# A helical minibinder against a DUF2459 domain-containing protein from Bacillota

Target sequence: MKKHRIYILLTHSGSLLAKCINFYTKEPYTHVSIAFDEELKELYSFGRLRPNNPIIGGFVKEDIKNGTYARFPETRCALYSLDISERQYKRLLRELEKFKRNQQKYRYNLLGLLGVAINYPIERKYNYFCSQFVSSLLKNSGIKLIDKPTALTAPKDFRECRQLNLIYEGKLRNYYLSNHTFNHTLVENN

Starting binder sequence: SSLARLIMLLRLMKEQADALRRARREGDEEAAEAARKMIESIADAMIMILEEDDEEEEEERRRRQ

The two are predicted to dock like this:
Amino acid sequence: MKKHRIYILLTHSGSLLAKCINFYTKEPYTHVSIAFDEELKELYSFGRLRPNNPIIGGFVKEDIKNGTYARFPETRCALYSLDISERQYKRLLRELEKFKRNQQKYRYNLLGLLGVAINYPIERKYNYFCSQFVSSLLKNSGIKLIDKPTALTAPKDFRECRQLNLIYEGKLRNYYLSNHTFNHTLVENN
Amino acid sequence: SSLARLIMLLRLMKEQADALRRARREGDEEAAEAARKMIESIADAMIMILEEDDEEEEEERRRRQ
């Protein structure tokens, strides 16, 4: 049977929010995104946008070269892969399209994220934080990885998930350089 | 520092979340409502600190251009 590969990216940036959550939870990663390609060109999550950022709303297509990750070049990551059926993959794309079509309705659930850190679920309609989004997207597509309410799902739950295959851990910048058109030893080690 | 302020607020929020759980177990709706309101107030304070940090970072970025 044909399988499709998707990716789960865990990150820890130097942002103030990331530092706070990291200090409190003692977990190495504070953010999670889902990708549909190994080069992370189709990378999605819920993020908090800066006031002068032209991308509005909580649902975002993330760019590992620019934006937030460019501001935090020491961002560390763990990248996982998961093979799913074609039926699951088609459902996953359909669920993702709902978020894309309704992007203006969605907001980042900062209060919910803080709730996870203190183990108290806080839910608001059309409001998601990163791990809640990824968990919800997977569950709605028939992909059962984490046996927790999505409102209490944290990045560590993905890291501890045995069904996910770790394919890279290190600086995000180094992953990009090693898998891009500049994947030559002369460029990679500079 | 802003990080120290955020960590202190998060600890306080946890104390209120624990109080909320106790109030719910005991059926004390007045105490539960008070704890819930405190959680929201603390979250609002944390959001303000994060908004200030974002504005400072964006202003610094503009100055480098």
């Amino acid at each position: 049977m044909k399988k499709h590969r998707i990716y789960i990216l865990l990150t820890h940036s130097g942002s103030l929010l990331a530092k706070c959550i990291n200090f409190y939870t003692k977990e190495p990663y504070t953010h999670v995104s889902i990708a549909f390609d190994e080069e992370l060109k189709e990378l999605y999550s819920f993020g908090r946008l800066r006031p002068n950022n032209p991308i509005i709303g909580g649902f975002v297509k993330e760019d590992i070269k620019n934006g937030t990750y460019a501001r935090f070049p020491e961002t560390r990551c763990a990248l996982y892969s998961l093979d799913i059926s074609e039926r699951q993959y088609k459902r996953l794309l359909r669920e993702l399209e709902k978020f894309k079509r309704n992007q203006q309705k969605y907001r980042y659930n900062l209060l919910g994220l803080l709730g996870v850190a203190i183990n108290y679920p806080i839910e608001r309609k059309y409001n998601y934080f990163c791990s809640q989004f990824v968990s919800s997207l997977l569950k709605n597509s028939g992909i059962k990885l984490i046996d927790k309410p999505t409102a209490l799902t944290a990045p560590k739950d993905f890291r501890e998930c045995r069904q996910l295959n770790l394919i890279y851990e290190g600086k995000l910048r180094n992953y990009y350089l090693s898998n891009h058109t500049f994947n030559h030893t002369l460029v990679e080690n500079n | 520092s802003s990080l120290a302020r955020l960590i202190m607020l998060l600890r306080l929020m946890k104390e209120q979340a624990d109080a909320l759980r106790r109030a719910r177990r005991e059926g004390d709706e007045e105490a539960a409502e008070a704890a819930r309101k405190m959680i929201e107030s603390i979250a609002d304070a944390m959001i303000m600190i994060l908004e200030e940090d974002d504005e400072e970072e964006e202003e610094e970025r503009r100055r480098r251009q």

The site on the target was largely hydrophobic. One helical stretch supplied Leu16, Leu17, Cys20, Phe23 and Tyr24, and another region supplied Leu110, Leu111, Leu114 and Ile118. Loop residues and the basic Arg48 and Arg71 bordered this surface, which the 65-residue binder covered with two helices.

All structures and outcomes here were predicted by computer, and none was tested experimentally. Each variant was built on and compared with the best design so far, called the template.

## The charged patch and the start of helix 1

The first variant was p.Ile7Val/p.Asp54Glu. Binder Ile7 had rested against target Phe23, and Asp54 had formed a salt bridge with target Arg48. The modelled interface improved, and this variant became the template. Val7 kept the Phe23 contact, while Glu54 paired with both Arg48 and Arg71 and lay against Asn52 and Pro54 of the target. Glutamate's extra reach may explain the gain, although the mutations were not separated.

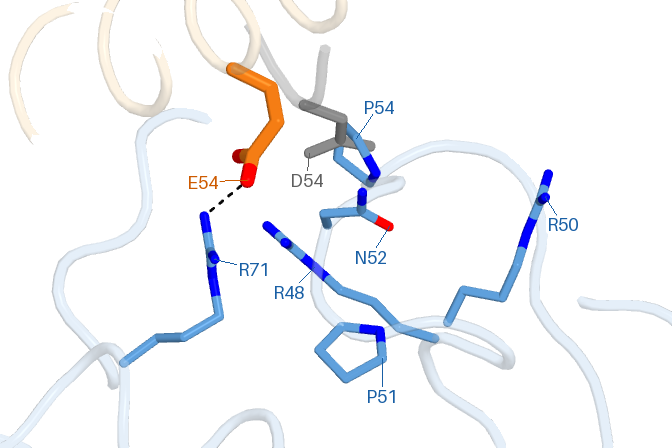
The p.Asp54Glu mutation near target Arg48, Asn52, Pro54 and Arg71, with the old side chain gray, the new one orange and target residues blue. These views use one predicted model apiece and draw its polar contacts as dashes; only those that persist from model to model count as bonds in the text.

Next, p.Leu6Val shortened a binder residue that touched target Leu16 and Cys20. This was expected to reduce affinity greatly. The binder could no longer be placed reliably, suggesting that valine could not fill the space as leucine had.

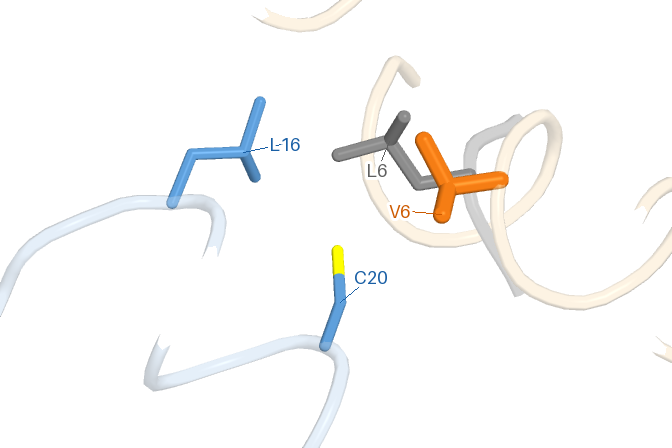
The p.Leu6Val mutation beside target Leu16 and Cys20.

In p.Leu3Trp/p.Val7Leu, the original leucine had met target Leu16, Lys19 and Cys20, and the valine Phe23. The variant came out far behind in the prediction. Its binding position was uncertain; enlarging two residues a helical turn apart may have crowded the target helix.

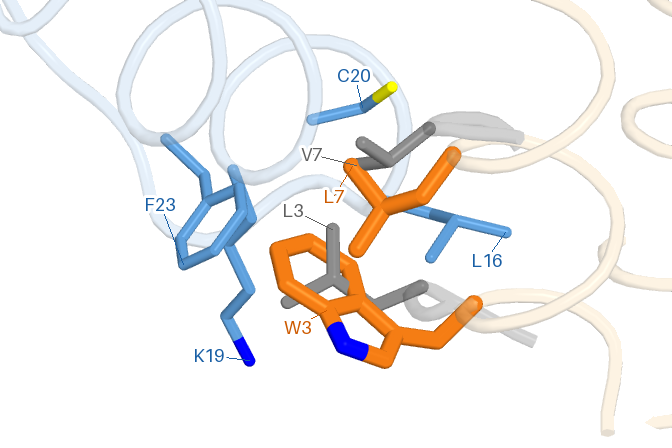
The p.Leu3Trp/p.Val7Leu mutations near target Leu16, Lys19, Cys20 and Phe23.

## The hydrophobic centre

The variant p.Ala43Trp/p.Met46Asn altered helix 2, where Ala43 had only grazed target Leu111 and Met46 had leaned on target Leu114. The modelled interface deteriorated, and no dependable arrangement emerged. A polar asparagine would be a poor partner for leucine, but tryptophan could also have contributed.

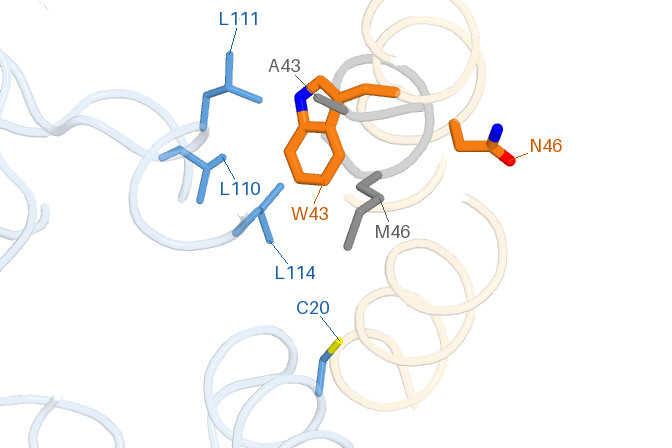
The p.Ala43Trp/p.Met46Asn variant, laid onto the earlier design's pose, near target Leu110, Leu111 and Leu114.

With p.Val7Trp/p.Leu10Ile, the binder changed at its Phe23 contact and at a leucine that spanned target Tyr24, Leu114 and Ile118. Predicted affinity fell sharply. The complex was too uncertain to interpret, leaving both the bulk of Trp7 and the branching of Ile10 as possible causes.

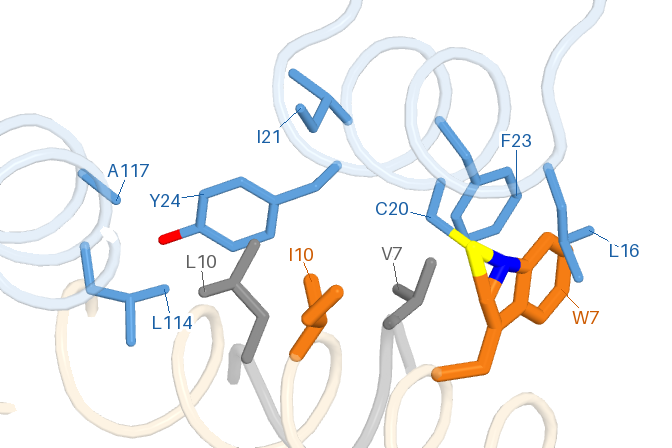
The p.Val7Trp/p.Leu10Ile mutations near target Cys20, Phe23, Tyr24 and Leu114.

Before p.Lys14Ile/p.Ile47Phe, binder Lys14 had lain against target Ile118, and Ile47 against target Ile55 and Leu110. This variant came out behind in the prediction, without a well-defined placement. Greater hydrophobicity was evidently not enough, though neither mutation could be singled out.

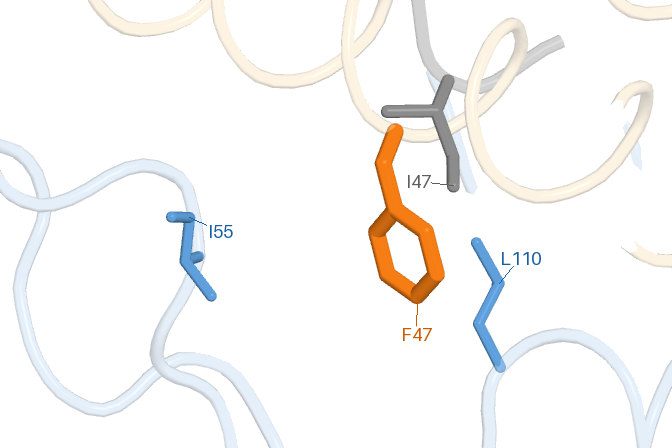
The p.Ile47Phe mutation beside target Ile55 and Leu110.

The variant p.Leu10Ile/p.Glu58Ala revisited the leucine facing target Tyr24, Leu114 and Ile118, and replaced a glutamate paired with target Arg71. It was expected to reduce affinity. Again the binder's position was unresolved. Both variants containing Ile10 had now fallen behind, which cast suspicion on it without isolating its effect.

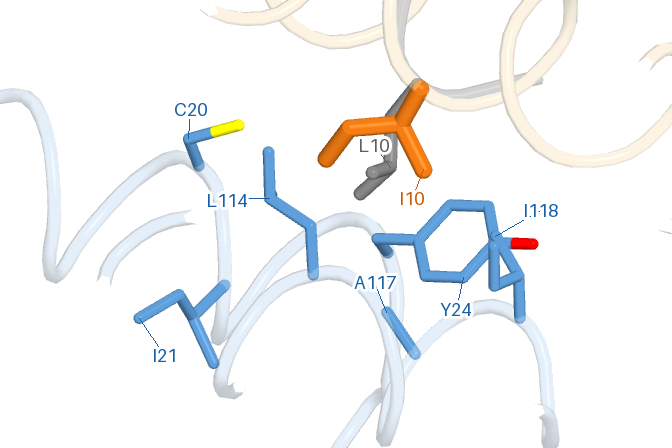
The p.Leu10Ile mutation among target Tyr24, Leu114 and Ile118.

The single mutation p.Ala43Tyr replaced the small binder residue that just reached target Leu111. The modelled interface improved greatly, and the variant became the template. Tyr43 lay against target Leu110, Leu111 and Leu114, while binder Ile47 lost its Leu110 contact. The ring probably covered a hydrophobic patch that alanine had left unfilled. Bulk at position 43 was therefore unlikely, by itself, to explain the earlier result with tryptophan.

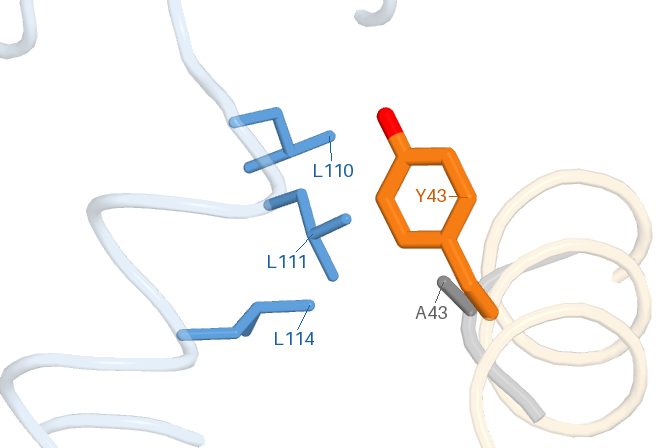
The p.Ala43Tyr mutation against target Leu110, Leu111 and Leu114.

## The rim and the Leu114 contact

In p.Leu3Lys/p.Glu57Asp/p.Glu58Phe, Leu3 had covered target Leu16, Lys19 and Cys20, Glu57 had skimmed target Arg71, and Glu58 had formed a salt bridge with that arginine. The variant came out far behind in the prediction. Lys3 touched Lys19 and Phe23 but left Leu16 and Cys20. Phe58 found no lasting partner, although Asp57 took up a salt bridge with Arg71. Lost hydrophobic packing and a positive charge beside Lys19 made Lys3 a plausible cause.

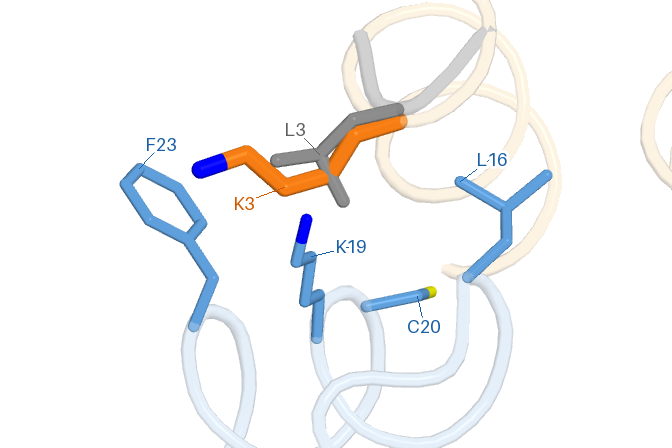
The p.Leu3Lys mutation near target Leu16, Lys19, Cys20 and Phe23.

The variant p.Arg11Trp/p.Met46Ile/p.Glu54Asp changed the binder's contacts with target Tyr24, Leu114 and the Arg48/Arg71 patch, respectively. The modelled interface deteriorated markedly. Trp11 hardly reached Tyr24, Ile46 still met Leu114, and Asp54 kept both salt bridges but lost target Asn52. Several small losses of fit may have added up.

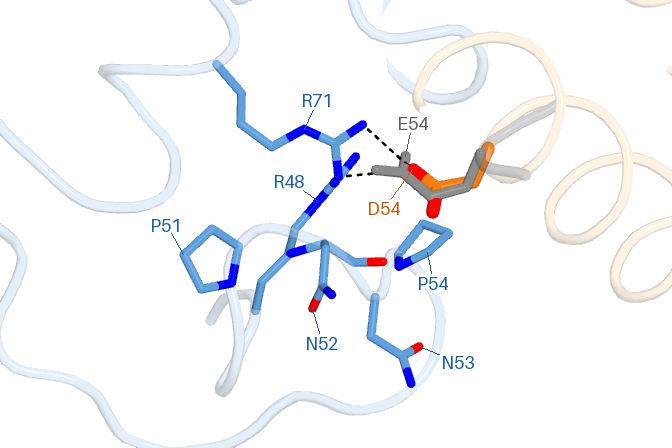
The p.Glu54Asp mutation near target Arg48, Asn52, Pro54 and Arg71.

Tested alone, p.Met46Ile replaced the methionine resting on target Leu114. It was expected to reduce affinity, though less than the preceding combination. The Leu114 contact survived, but binder Leu20 lost touch with target Tyr120. The stiffer, branched isoleucine may have shifted how the helices sat.

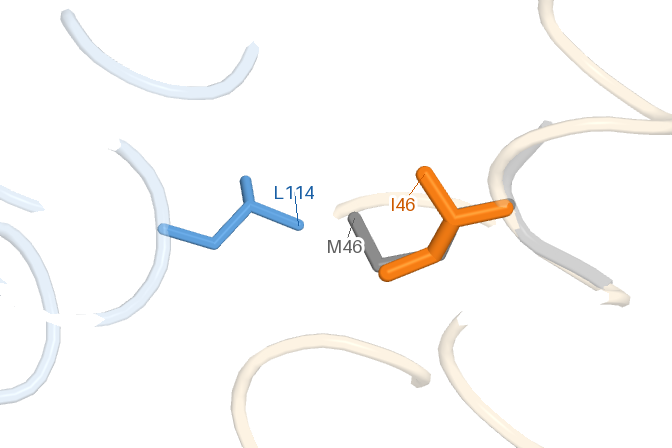
The p.Met46Ile mutation beside target Leu114.

For p.Arg11Tyr/p.Glu58Arg, the starting contacts were binder Arg11 against target Tyr24 and the salt bridge from Glu58 to target Arg71. The variant came out level in the prediction. Tyr11 stayed on Tyr24, and Arg58 hydrogen-bonded to the backbone of target Asn52. The salt bridge thus appeared replaceable, at least in this combination.

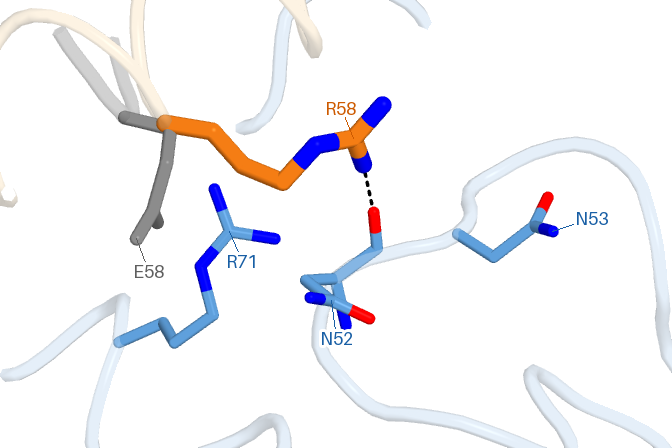
The p.Glu58Arg mutation near target Asn52, Asn53 and Arg71.

The variant p.Arg11Lys/p.Glu54Leu changed the same Tyr24 contact and the glutamate bridging target Arg48 and Arg71. Predicted affinity declined. Lys11 still met Tyr24 and Leu54 still touched target Asn52 and Pro54, but the salt bridges were gone, making the lost negative charge the likelier cause.

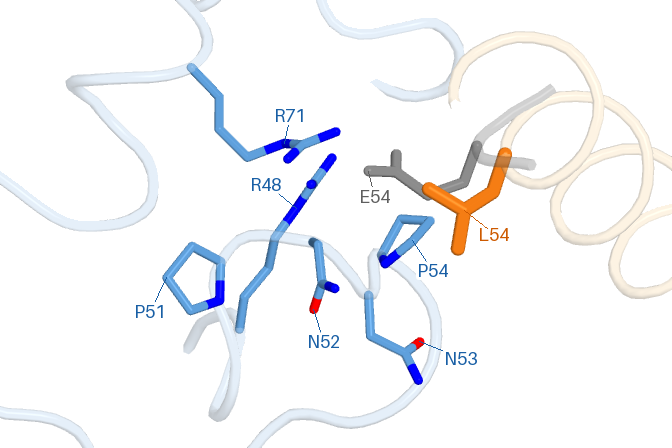
The p.Glu54Leu mutation near target Arg48, Asn52, Pro54 and Arg71.

The mutation p.Arg21Trp replaced a binder arginine that hydrogen-bonded to the backbone of target Asn119 and lay against Tyr120. The modelled interface was about as good as before, and the template was retained. Trp21 made no persistent target contact, so the arginine's interactions probably contributed little.

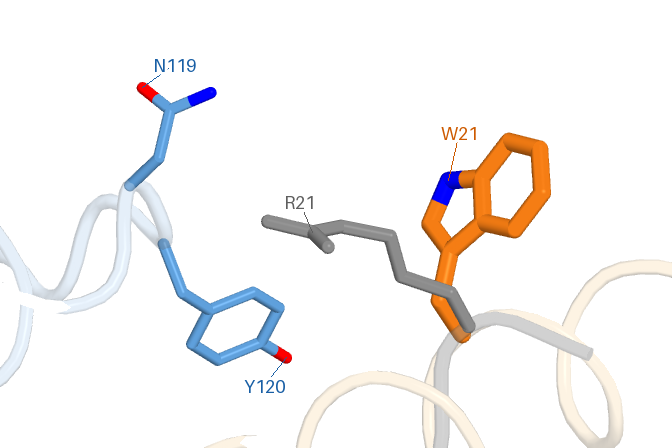
The p.Arg21Trp mutation near target Asn119 and Tyr120.

## The Leu16 patch and the aromatic edges

With p.Leu6Ile, the binder leucine on target Leu16 and Cys20 was exchanged for its isomer. The variant came out far behind in the prediction. Ile6 kept both contacts, but binder Leu3 lost target Leu16, Val7 lost Cys20, and Leu10 lost Ile118. Branching next to the backbone, a feature shared with valine, may have disturbed the seating of helix 1.

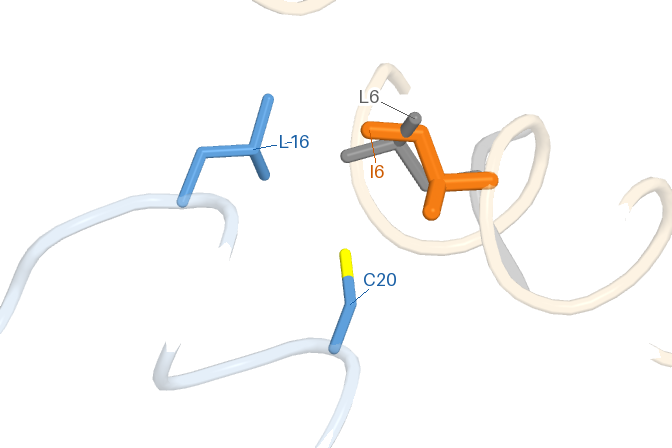
The p.Leu6Ile mutation beside target Leu16 and Cys20.

In p.Arg11Tyr/p.Leu50Met, the arginine had touched target Tyr24, and the leucine target Leu16, Leu17 and Ile55. Predicted affinity was essentially unchanged, and neither mutation was carried forward. Tyr11 retained Tyr24, while Met50 kept Leu17 and Ile55 but not Leu16. Position 50 seemed to accommodate another hydrophobic residue of similar size.

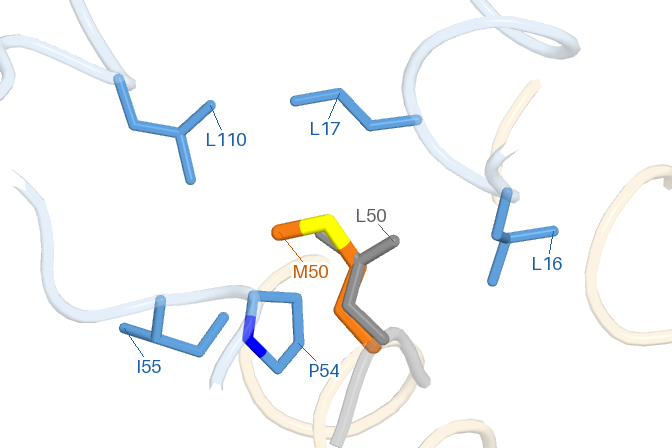
The p.Leu50Met mutation near target Leu16, Leu17 and Ile55.

The mutation p.Leu6His placed an imidazole where leucine had met target Leu16 and Cys20. The modelled interface deteriorated severely, leaving no trustworthy placement. Taken with valine and isoleucine, this suggested that the position needed both the shape and the nonpolar character of leucine.

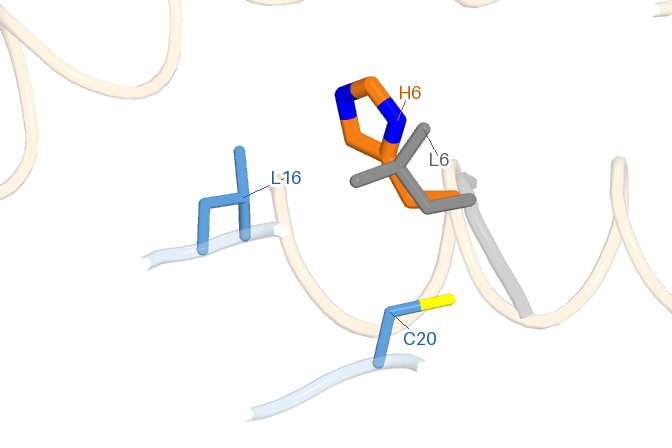
The p.Leu6His mutation beside target Leu16 and Cys20.

The variant p.Arg11Tyr/p.Ala17Thr/p.Ile47Val changed binder residues that touched target Tyr24, Tyr120 and Ile55, respectively. It was expected to enhance affinity and became the template. Tyr11 and Val47 preserved their contacts, and Thr17 reached Ile118 as well as Tyr120, although binder Leu20 lost Tyr120. Threonine may have filled this edge better than alanine, but no single mutation could be credited.

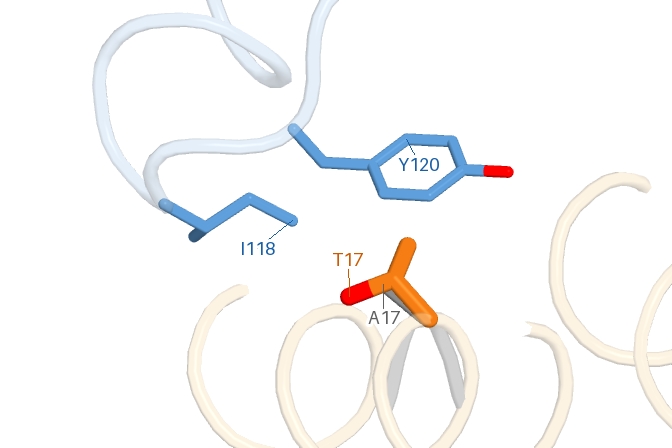
The p.Ala17Thr mutation beside target Ile118 and Tyr120.

## The complete interface

That last variant was the best overall. It carried p.Ile7Val/p.Arg11Tyr/p.Ala17Thr/p.Ala43Tyr/p.Ile47Val/p.Asp54Glu and came out far ahead of the starting design in the prediction, with a confidently modelled interface.

Final binder sequence: SSLARLVMLLYLMKEQTDALRRARREGDEEAAEAARKMIESIYDAMVMILEEDEEEEEEERRRRQ

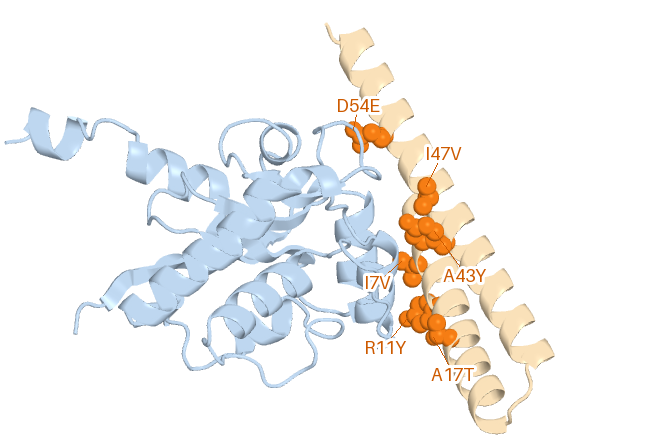
The whole final complex, with the target pale blue, the binder pale orange and side chains that differ from the start shown as orange spheres.

The predictions favored closely fitting hydrophobic side chains at the centre of the site. The clearest preferences, each tested alone, were binder Leu6 against target Leu16 and Cys20, Tyr43 across Leu110, Leu111 and Leu114, and Met46 on Leu114. Evidence from combined mutations also supported leucines at binder positions 3 and 10, a compact aliphatic residue at 7, and a glutamate at 54 to meet target Arg48 and Arg71.

Binder positions 21, 50 and 58 appeared more tolerant, and Tyr11, Thr17 and Val47 were favored as a set. The changes to avoid, by these predictions, were valine, isoleucine or histidine at 6 and isoleucine at 46. Less certainly, so were tryptophan or lysine at 3, bulky residues at 7, isoleucine at 10 and loss of the negative charge at 54.